# A nanobody against a Bacteroidales ribonuclease P protein

The target is the protein component of ribonuclease P from a Bacteroidales bacterium, part of the enzyme that trims the 5′ ends of precursor tRNAs. The site is an exposed face of β-sheet, bordered by a helix and by loops rich in lysine and arginine. No experimental measurements are used here: the structures and all effects on binding are computational predictions.

Target sequence, possibly one domain of the protein: MTTGFTGMTITRETFKKAERLSSRKTITKLFESGNTLFTRYFKVIWAESETDSPFPARIAFAVPKKRIRHAVIRNLLKRRIREAYRKNKYPFYKFLVSENIQIALMVIFRKDTIEEYSTLEKAVREMLGRISSEIREKRY

Starting nanobody: QVQLVESGGGLVQPGGRLRLSCAASGFTRPPNFMQWYRQSPGTERELVAAIRVNNGNTDYGDSVKGRFTISRDNAKTTVYLEMNSLKPEDTATYYCSADVYIDEYWGRGTQVTVSS

Predicted starting complex, target first:
Amino acid sequence: MTTGFTGMTITRETFKKAERLSSRKTITKLFESGNTLFTRYFKVIWAESETDSPFPARIAFAVPKKRIRHAVIRNLLKRRIREAYRKNKYPFYKFLVSENIQIALMVIFRKDTIEEYSTLEKAVREMLGRISSEIREKRY
Amino acid sequence: QVQLVESGGGLVQPGGRLRLSCAASGFTRPPNFMQWYRQSPGTERELVAAIRVNNGNTDYGDSVKGRFTISRDNAKTTVYLEMNSLKPEDTATYYCSADVYIDEYWGRGTQVTVSS
Repeated sequence: MTTGFTGMTITRETFKKAERLSSRKTITKLFESGNTLFTRYFKVIWAESETDSPFPARIAFAVPKKRIRHAVIRNLLKRRIREAYRKNKYPFYKFLVSENIQIALMVIFRKDTIEEYSTLEKAVREMLGRISSEIREKRY
Repeated sequence: QVQLVESGGGLVQPGGRLRLSCAASGFTRPPNFMQWYRQSPGTERELVAAIRVNNGNTDYGDSVKGRFTISRDNAKTTVYLEMNSLKPEDTATYYCSADVYIDEYWGRGTQVTVSS
């Protein structure tokens, strides 16, 4: 019952394949019925999504073409956001484990400007805190 | 062609009311979300209200909670923003937005001016 996270590495700054949200069915369900929140830099859609994964979260990142027209810039922003997540996810994972919850998470960039890594890193930390707060509110 | 056309903007006194409308057409797939945003000169565009198409769940920006209401008509072709207890700080261009997964569509906006 409490064994779902055996072997999880929460102190490392890795980003494993099992942390990626790639299931088309899960992504579709997320957009149809997931919880939504907006921050300055991101539209976030999340839902509880139990899996056999050792990680408490599966995440996908998107930079919409209508926001950022050039693919090179979209890929740069996506890489920066993913890196910010990779470096800052540990407290968020500890929270999810403490709540005994697994989630699927879609993170969509919502600005039309190129943003520096430091700006995106602060935005990712804020986003993860907001998601944590919403999980607490829904469980209580 | 997807089109979002806002209407209902105008000049209103503080404490007044306005109803904005957004007529949506041309979608080959129904939107997941429809939203209202606003922007004043020199500021960033901010979320005012959002509605999830499938179940009608709503979300609001902190500055408008309790004063503004987002809704959709029975035919689901028009989205509304009921604005009550309007303040000078609500003066902005209001934009309608619709999302089909990660694809975003925007209207041209309608001006709301709260004079005082």

Numbering is sequential along each chain and follows no antibody scheme. At the start, the binder's CDR1 lies against target Phe31, Thr36 and Lys43, while CDR2 meets the end of the helix and target Phe38. CDR3 extends from target Phe31 across the sheet to Lys66 and Arg67. Each round makes one or two swaps in the working design, the best nanobody so far, and is judged against it.

## The sheet face and the CDR2 edge

Round 1, p.Arg29Glu/p.Ile102Val, outperforms the starting design in silico. Binder position 29, in CDR1, has no lasting contact with the target as either residue. In CDR3, Val102 rests on target Ala62 and Ile108 just as the larger isoleucine does. The contacts therefore do not explain the gain. Replacing a positive charge with a negative one may suit this basic protein, but neither swap is tested alone. Both enter the working design.

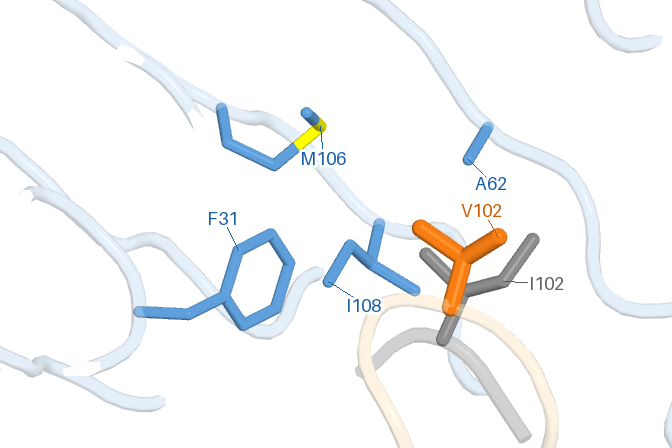
The p.Ile102Val swap beside target Phe31, Ala62, Met106 and Ile108, with the old side chain gray, the new one orange and target residues blue. Here and below, any dashes link polar atoms that lie close in one sampled model; some don't hold up in repeat predictions, and the text doesn't count them.

In round 2, p.Arg52Leu leaves the design about level by the score. The binder's Arg52, in CDR2, hydrogen-bonds to target Thr36 and to the backbone of Phe31 and Gly34. Leucine cannot make these bonds and only leans on target Ser33 and Gly34. However, binder Asn55 and Asn57 pick up backbone hydrogen bonds to that same turn, which may make up the loss. Arg52 stays.

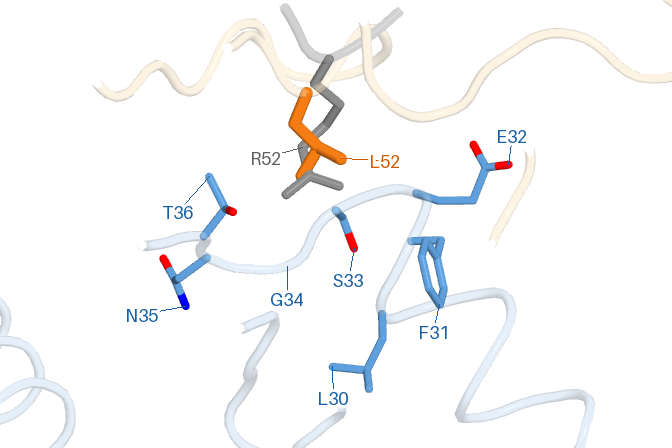
The p.Arg52Leu swap next to target residues Leu30 through Thr36.

Round 3 tries p.Asp59Met, which is predicted to strengthen binding. The short, charged aspartate in CDR2 only grazes target Phe38, whereas methionine lies against both Phe38 and Thr36. A longer, uncharged side chain probably covers this exposed aromatic patch better. Met59 is carried forward.

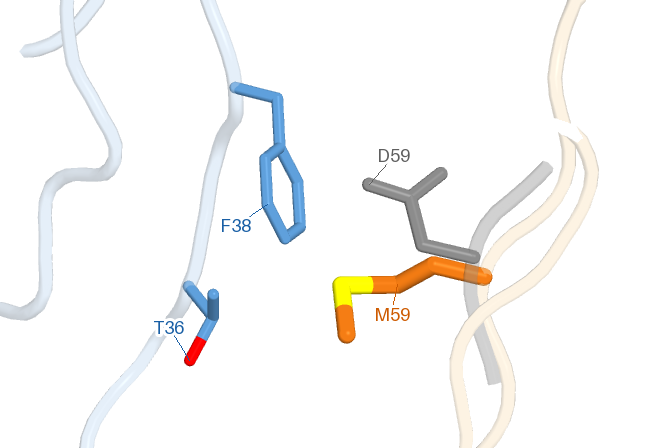
The p.Asp59Met swap with target Thr36 and Phe38.

With p.Asn57Arg, round 4 is inferior by the score. Asn57, also in CDR2, makes no persistent contact in the working design. Arginine brings a positive charge close to target Lys138, so repulsion is a plausible cause. Farther away, binder Trp106 loses its contact with target Lys66. The asparagine is retained.

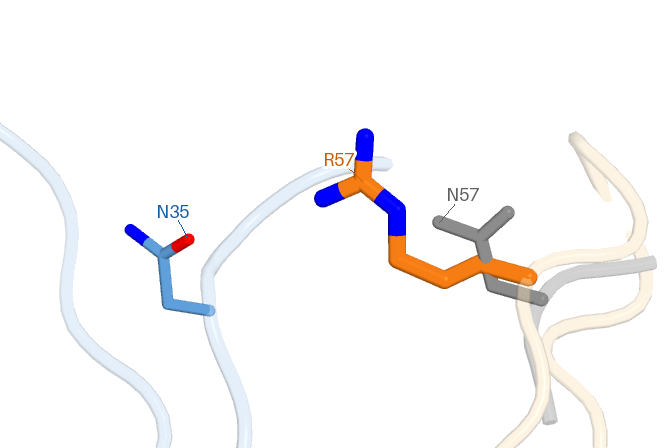
The p.Asn57Arg swap near target Asn35.

## The charged contacts at target Arg67 and Lys43

Round 5 combines p.Asn54Leu/p.Glu104Asp and underperforms in silico. In CDR2, Leu54 still touches target Glu32 but lacks the asparagine's hydrogen bond to its backbone. In CDR3, Glu104 lies along target Pro64, Lys66 and Arg67 and forms a salt bridge with Arg67. Aspartate, one carbon shorter, keeps only the salt bridge. Binder Tyr105 also replaces Trp106 against target Lys66. Either swap could account for the decline, and neither is kept.

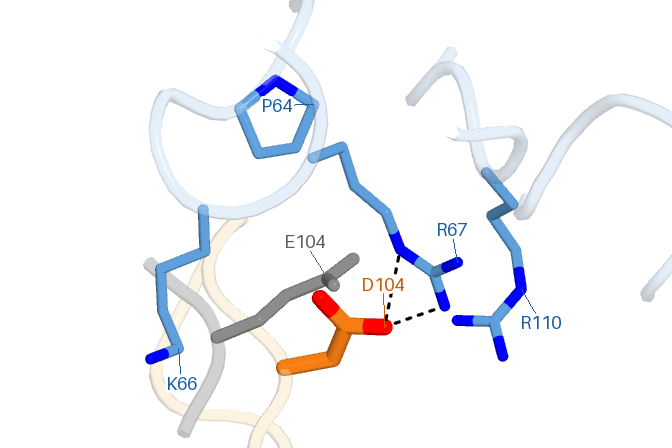
The p.Glu104Asp swap with target Pro64, Lys66, Arg67 and Arg110.

The pair in round 6, p.Asn55Asp/p.Asp99Asn, makes little difference to predicted binding. Binder position 55, in CDR2, only brushes the target around Glu32 with either side chain. In CDR3, neutral Asn99 gives up the salt bridge to target Lys43, and binder Arg52 also loses its hydrogen bond to the target's Phe31 backbone. The salt bridge may contribute little, or Asp55 may offset its loss. The working design is unchanged.

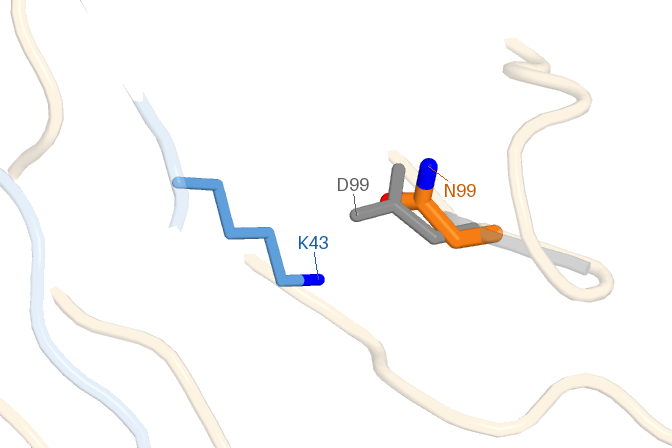
The p.Asp99Asn swap opposite target Lys43.

## Around target Phe31

Round 7, p.Phe33Trp/p.Tyr101Phe, is far inferior by the score. In the working design, Phe33 of CDR1 sits on target Thr36, Lys43 and Ile45, and Tyr101 of CDR3 rests against target Phe31. The variant cannot be placed reliably on the target, so there are no new contacts to compare. Tryptophan may be too bulky, or the tyrosine hydroxyl may matter. Both swaps are discarded.

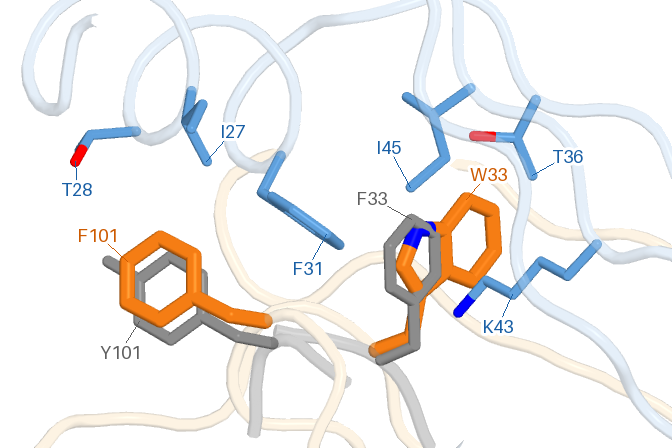
The p.Phe33Trp/p.Tyr101Phe swaps among target Ile27, Thr28, Phe31, Thr36, Lys43 and Ile45.

In round 8, p.Asn32Phe/p.Asn57Arg is predicted to weaken binding sharply. The binder's Asn32, in CDR1, normally touches target Phe31, but this variant has no trustworthy bound arrangement. Arg57 alone causes a smaller decline in round 4, which suggests that the phenylalanine adds to the damage, perhaps by crowding the helix. The pair is dropped.

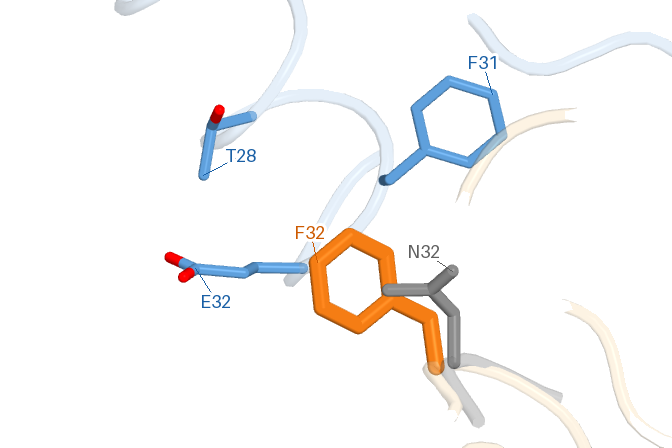
The p.Asn32Phe swap beside target Thr28, Phe31 and Glu32.

Round 9 brings p.Asn32Glu/p.Arg52Leu, and the design underperforms heavily in silico. Binder Asn32 and Arg52 both contact the end of the target helix, and without them the modelled placement is uncertain. Since Leu52 is tolerated in round 2, on an earlier working design, suspicion falls on the new glutamate or on the combination. A negative charge could be unwelcome near the target's Phe31 and its own Glu32. Neither swap is adopted.

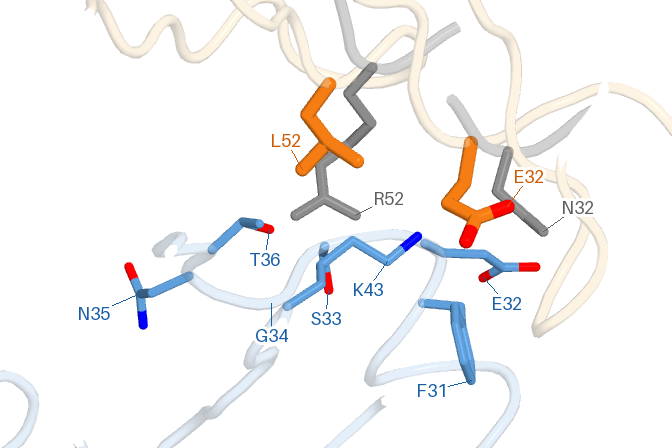
The p.Asn32Glu/p.Arg52Leu swaps with target Phe31 through Thr36 and Lys43.

Round 10, p.Arg52Gln, is superior by the score. Glutamine keeps hydrogen bonds to the backbone of target Phe31 and Gly34 and still touches Ser33. The arginine's bonds to target Glu32 and Thr36 disappear, as does the bond from binder Asn54 to the Glu32 backbone, so added contacts cannot explain the gain. One reading is that glutamine sheds a positive charge near a basic protein while still bonding to the helix end, whereas leucine does only the first. Gln52 joins the working design.

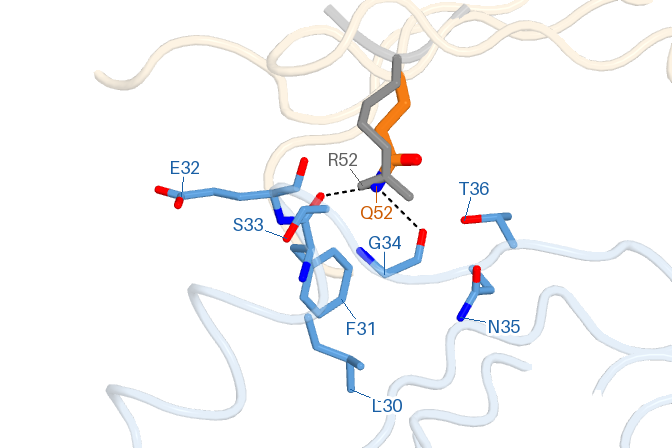
The p.Arg52Gln swap alongside target residues Leu30 through Thr36.

## The CDR3 contacts and the Thr36 strand

In round 11, p.Glu104His is predicted to weaken binding substantially. Histidine still touches target Arg67, but loses the salt bridge and the contacts with Pro64 and Lys66. Binder Tyr105 again takes over from Trp106 at target Lys66. This single swap suggests that the basic loop needs the glutamate's charge, its reach or both. Glu104 remains.

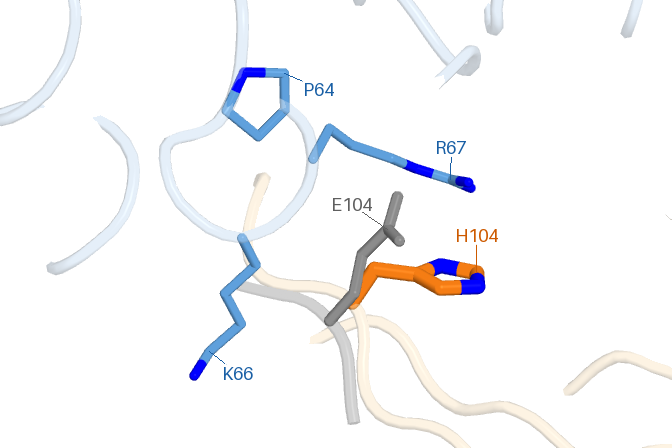
The p.Glu104His swap facing target Pro64, Lys66 and Arg67.

Round 12 pairs p.Asn55Tyr/p.Glu104Asp and is markedly inferior by the score. It puts a large ring where binder Asn55 skims target Glu32 and Ser33, and shortens the acid that meets target Arg67. No dependable complex emerges. Asp104 has now appeared in two unfavorable pairs, though never alone, and the tyrosine may share the blame. Both are set aside.

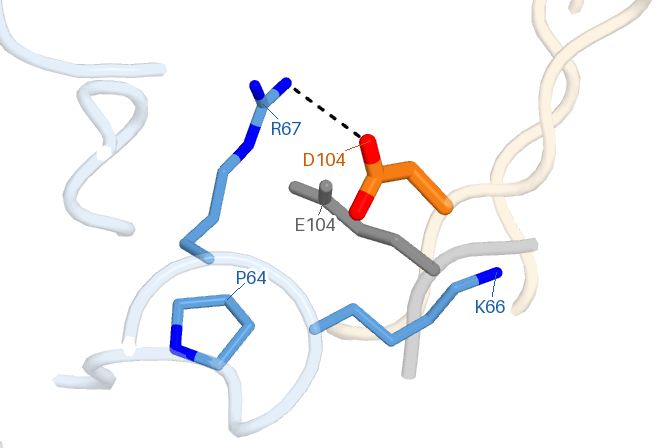
The p.Glu104Asp swap by target Pro64, Lys66 and Arg67.

The swaps of round 13, p.Met59Ser/p.Tyr101Leu, underperform by a wide margin in silico. Binder Ser59 still meets target Phe38 but no longer reaches Thr36. Binder Leu101 stays against target Phe31, without an aromatic ring or hydroxyl. Both smaller side chains probably cover the target less well, and their effects cannot be separated. Met59 and Tyr101 stay.

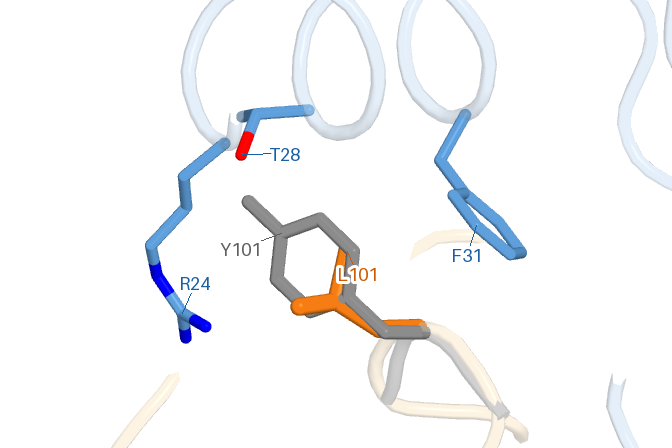
The p.Tyr101Leu swap with target Arg24, Thr28 and Phe31.

For round 14, p.Asp99Glu performs about the same in silico. Both acids form the salt bridge with target Lys43, whose flexible side chain can presumably accommodate either length. The working design keeps Asp99.

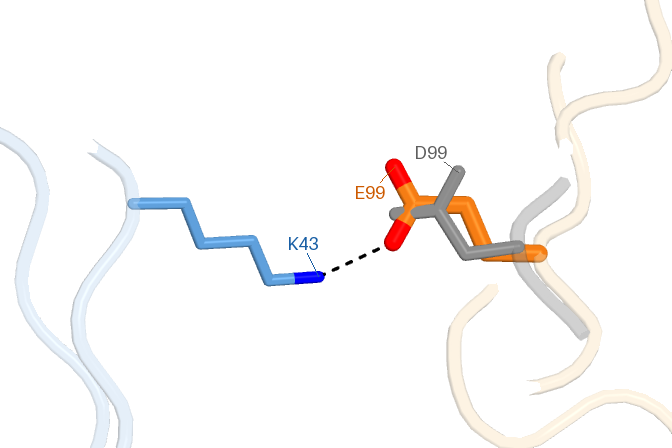
The p.Asp99Glu swap and target Lys43.

Round 15, p.Asp99Asn/p.Tyr101Phe, is predicted to weaken binding greatly. Asn99 again forfeits the salt bridge to target Lys43, and binder Trp106 leaves target Lys66. Binder Phe101 touches target Thr28 as well as Phe31, so the ring remains engaged. Because Asn99 is tolerated in the round 6 pair, the missing tyrosine hydroxyl is a reasonable suspect, but the two losses may compound each other. The swaps are not kept.

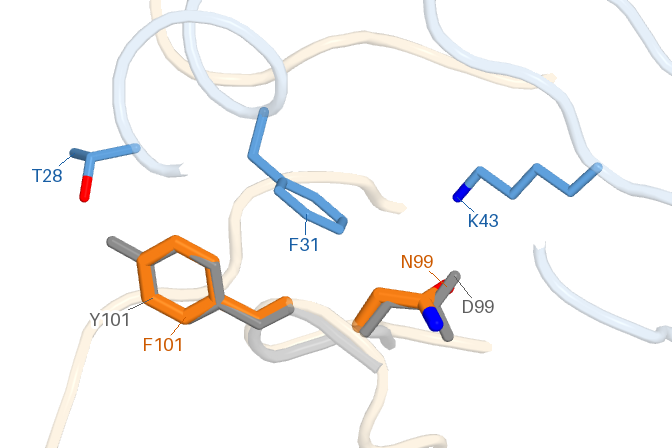
The p.Asp99Asn/p.Tyr101Phe swaps with target Thr28, Phe31 and Lys43.

Round 16 introduces p.Asn55Val/p.Met59Gln, which outperforms the working design in silico. Binder Val55 settles against target Ser33, which the asparagine only skims. Binder Gln59 keeps methionine's contact with target Phe38 and adds a hydrogen bond to the backbone of Thr36. Glutamine has a similar reach to methionine, with an amide tip suited to an exposed strand edge. Either swap may supply the gain, and both are carried forward.

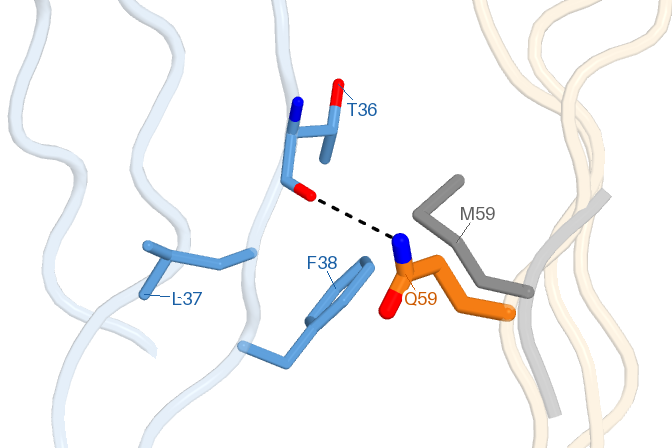
The p.Met59Gln swap against target Thr36, Leu37 and Phe38.

## The interface as a whole

The round 16 design is the best overall. It differs from the start by p.Arg29Glu/p.Arg52Gln/p.Asn55Val/p.Asp59Gln/p.Ile102Val, is far superior to it by the score, and has a confidently predicted interface.

Final nanobody: QVQLVESGGGLVQPGGRLRLSCAASGFTEPPNFMQWYRQSPGTERELVAAIQVNVGNTQYGDSVKGRFTISRDNAKTTVYLEMNSLKPEDTATYYCSADVYVDEYWGRGTQVTVSS

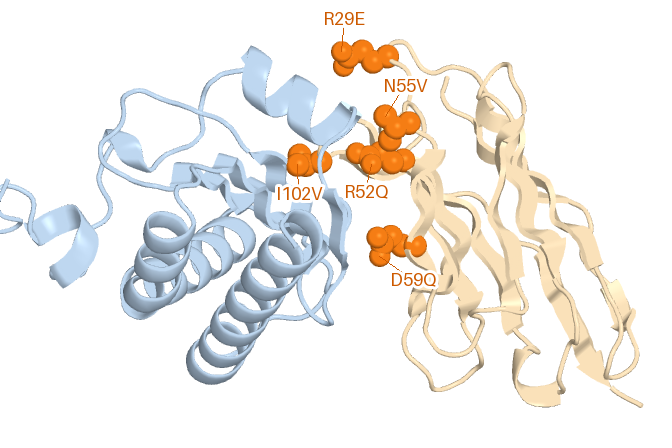
The whole final complex, with the target pale blue, the binder pale orange and the side chains that differ from the start as orange spheres.

The predictions favor keeping binder Asn32, Phe33 and Tyr101 around target Phe31. In the final model, Phe33 also covers target Thr36, Lys43 and Ile45, and the Tyr101 hydroxyl is available for that residue's hydrogen bond to target Thr28. Every variant that alters this trio fares much worse, although each carries two swaps. Nearby, valine at binder position 102 is enough to cover target Ala62 and Ile108.

Along CDR2, the models favor uncharged side chains that can bond to exposed backbone: glutamine at 52 for target Phe31 and Gly34, and a long residue at 59, such as glutamine, that spans target Thr36 and Phe38. Binder Leu47 and Ala50 also rest on that phenylalanine, and compact Val55 fits against target Ser33.

The target's basic residues are predicted to suit acidic partners. Glutamate at binder position 104, facing target Arg67, has the clearest support. Either acid serves at 99 opposite target Lys43, and framework Glu44 pairs with target Lys111. The predictions argue against arginine at binder position 57 and histidine at 104. Less firmly, since the evidence comes from pairs, they also disfavor aspartate at 104, serine at 59, glutamate at 32, loss of Tyr101, and bulkier rings at 32, 33 or 55.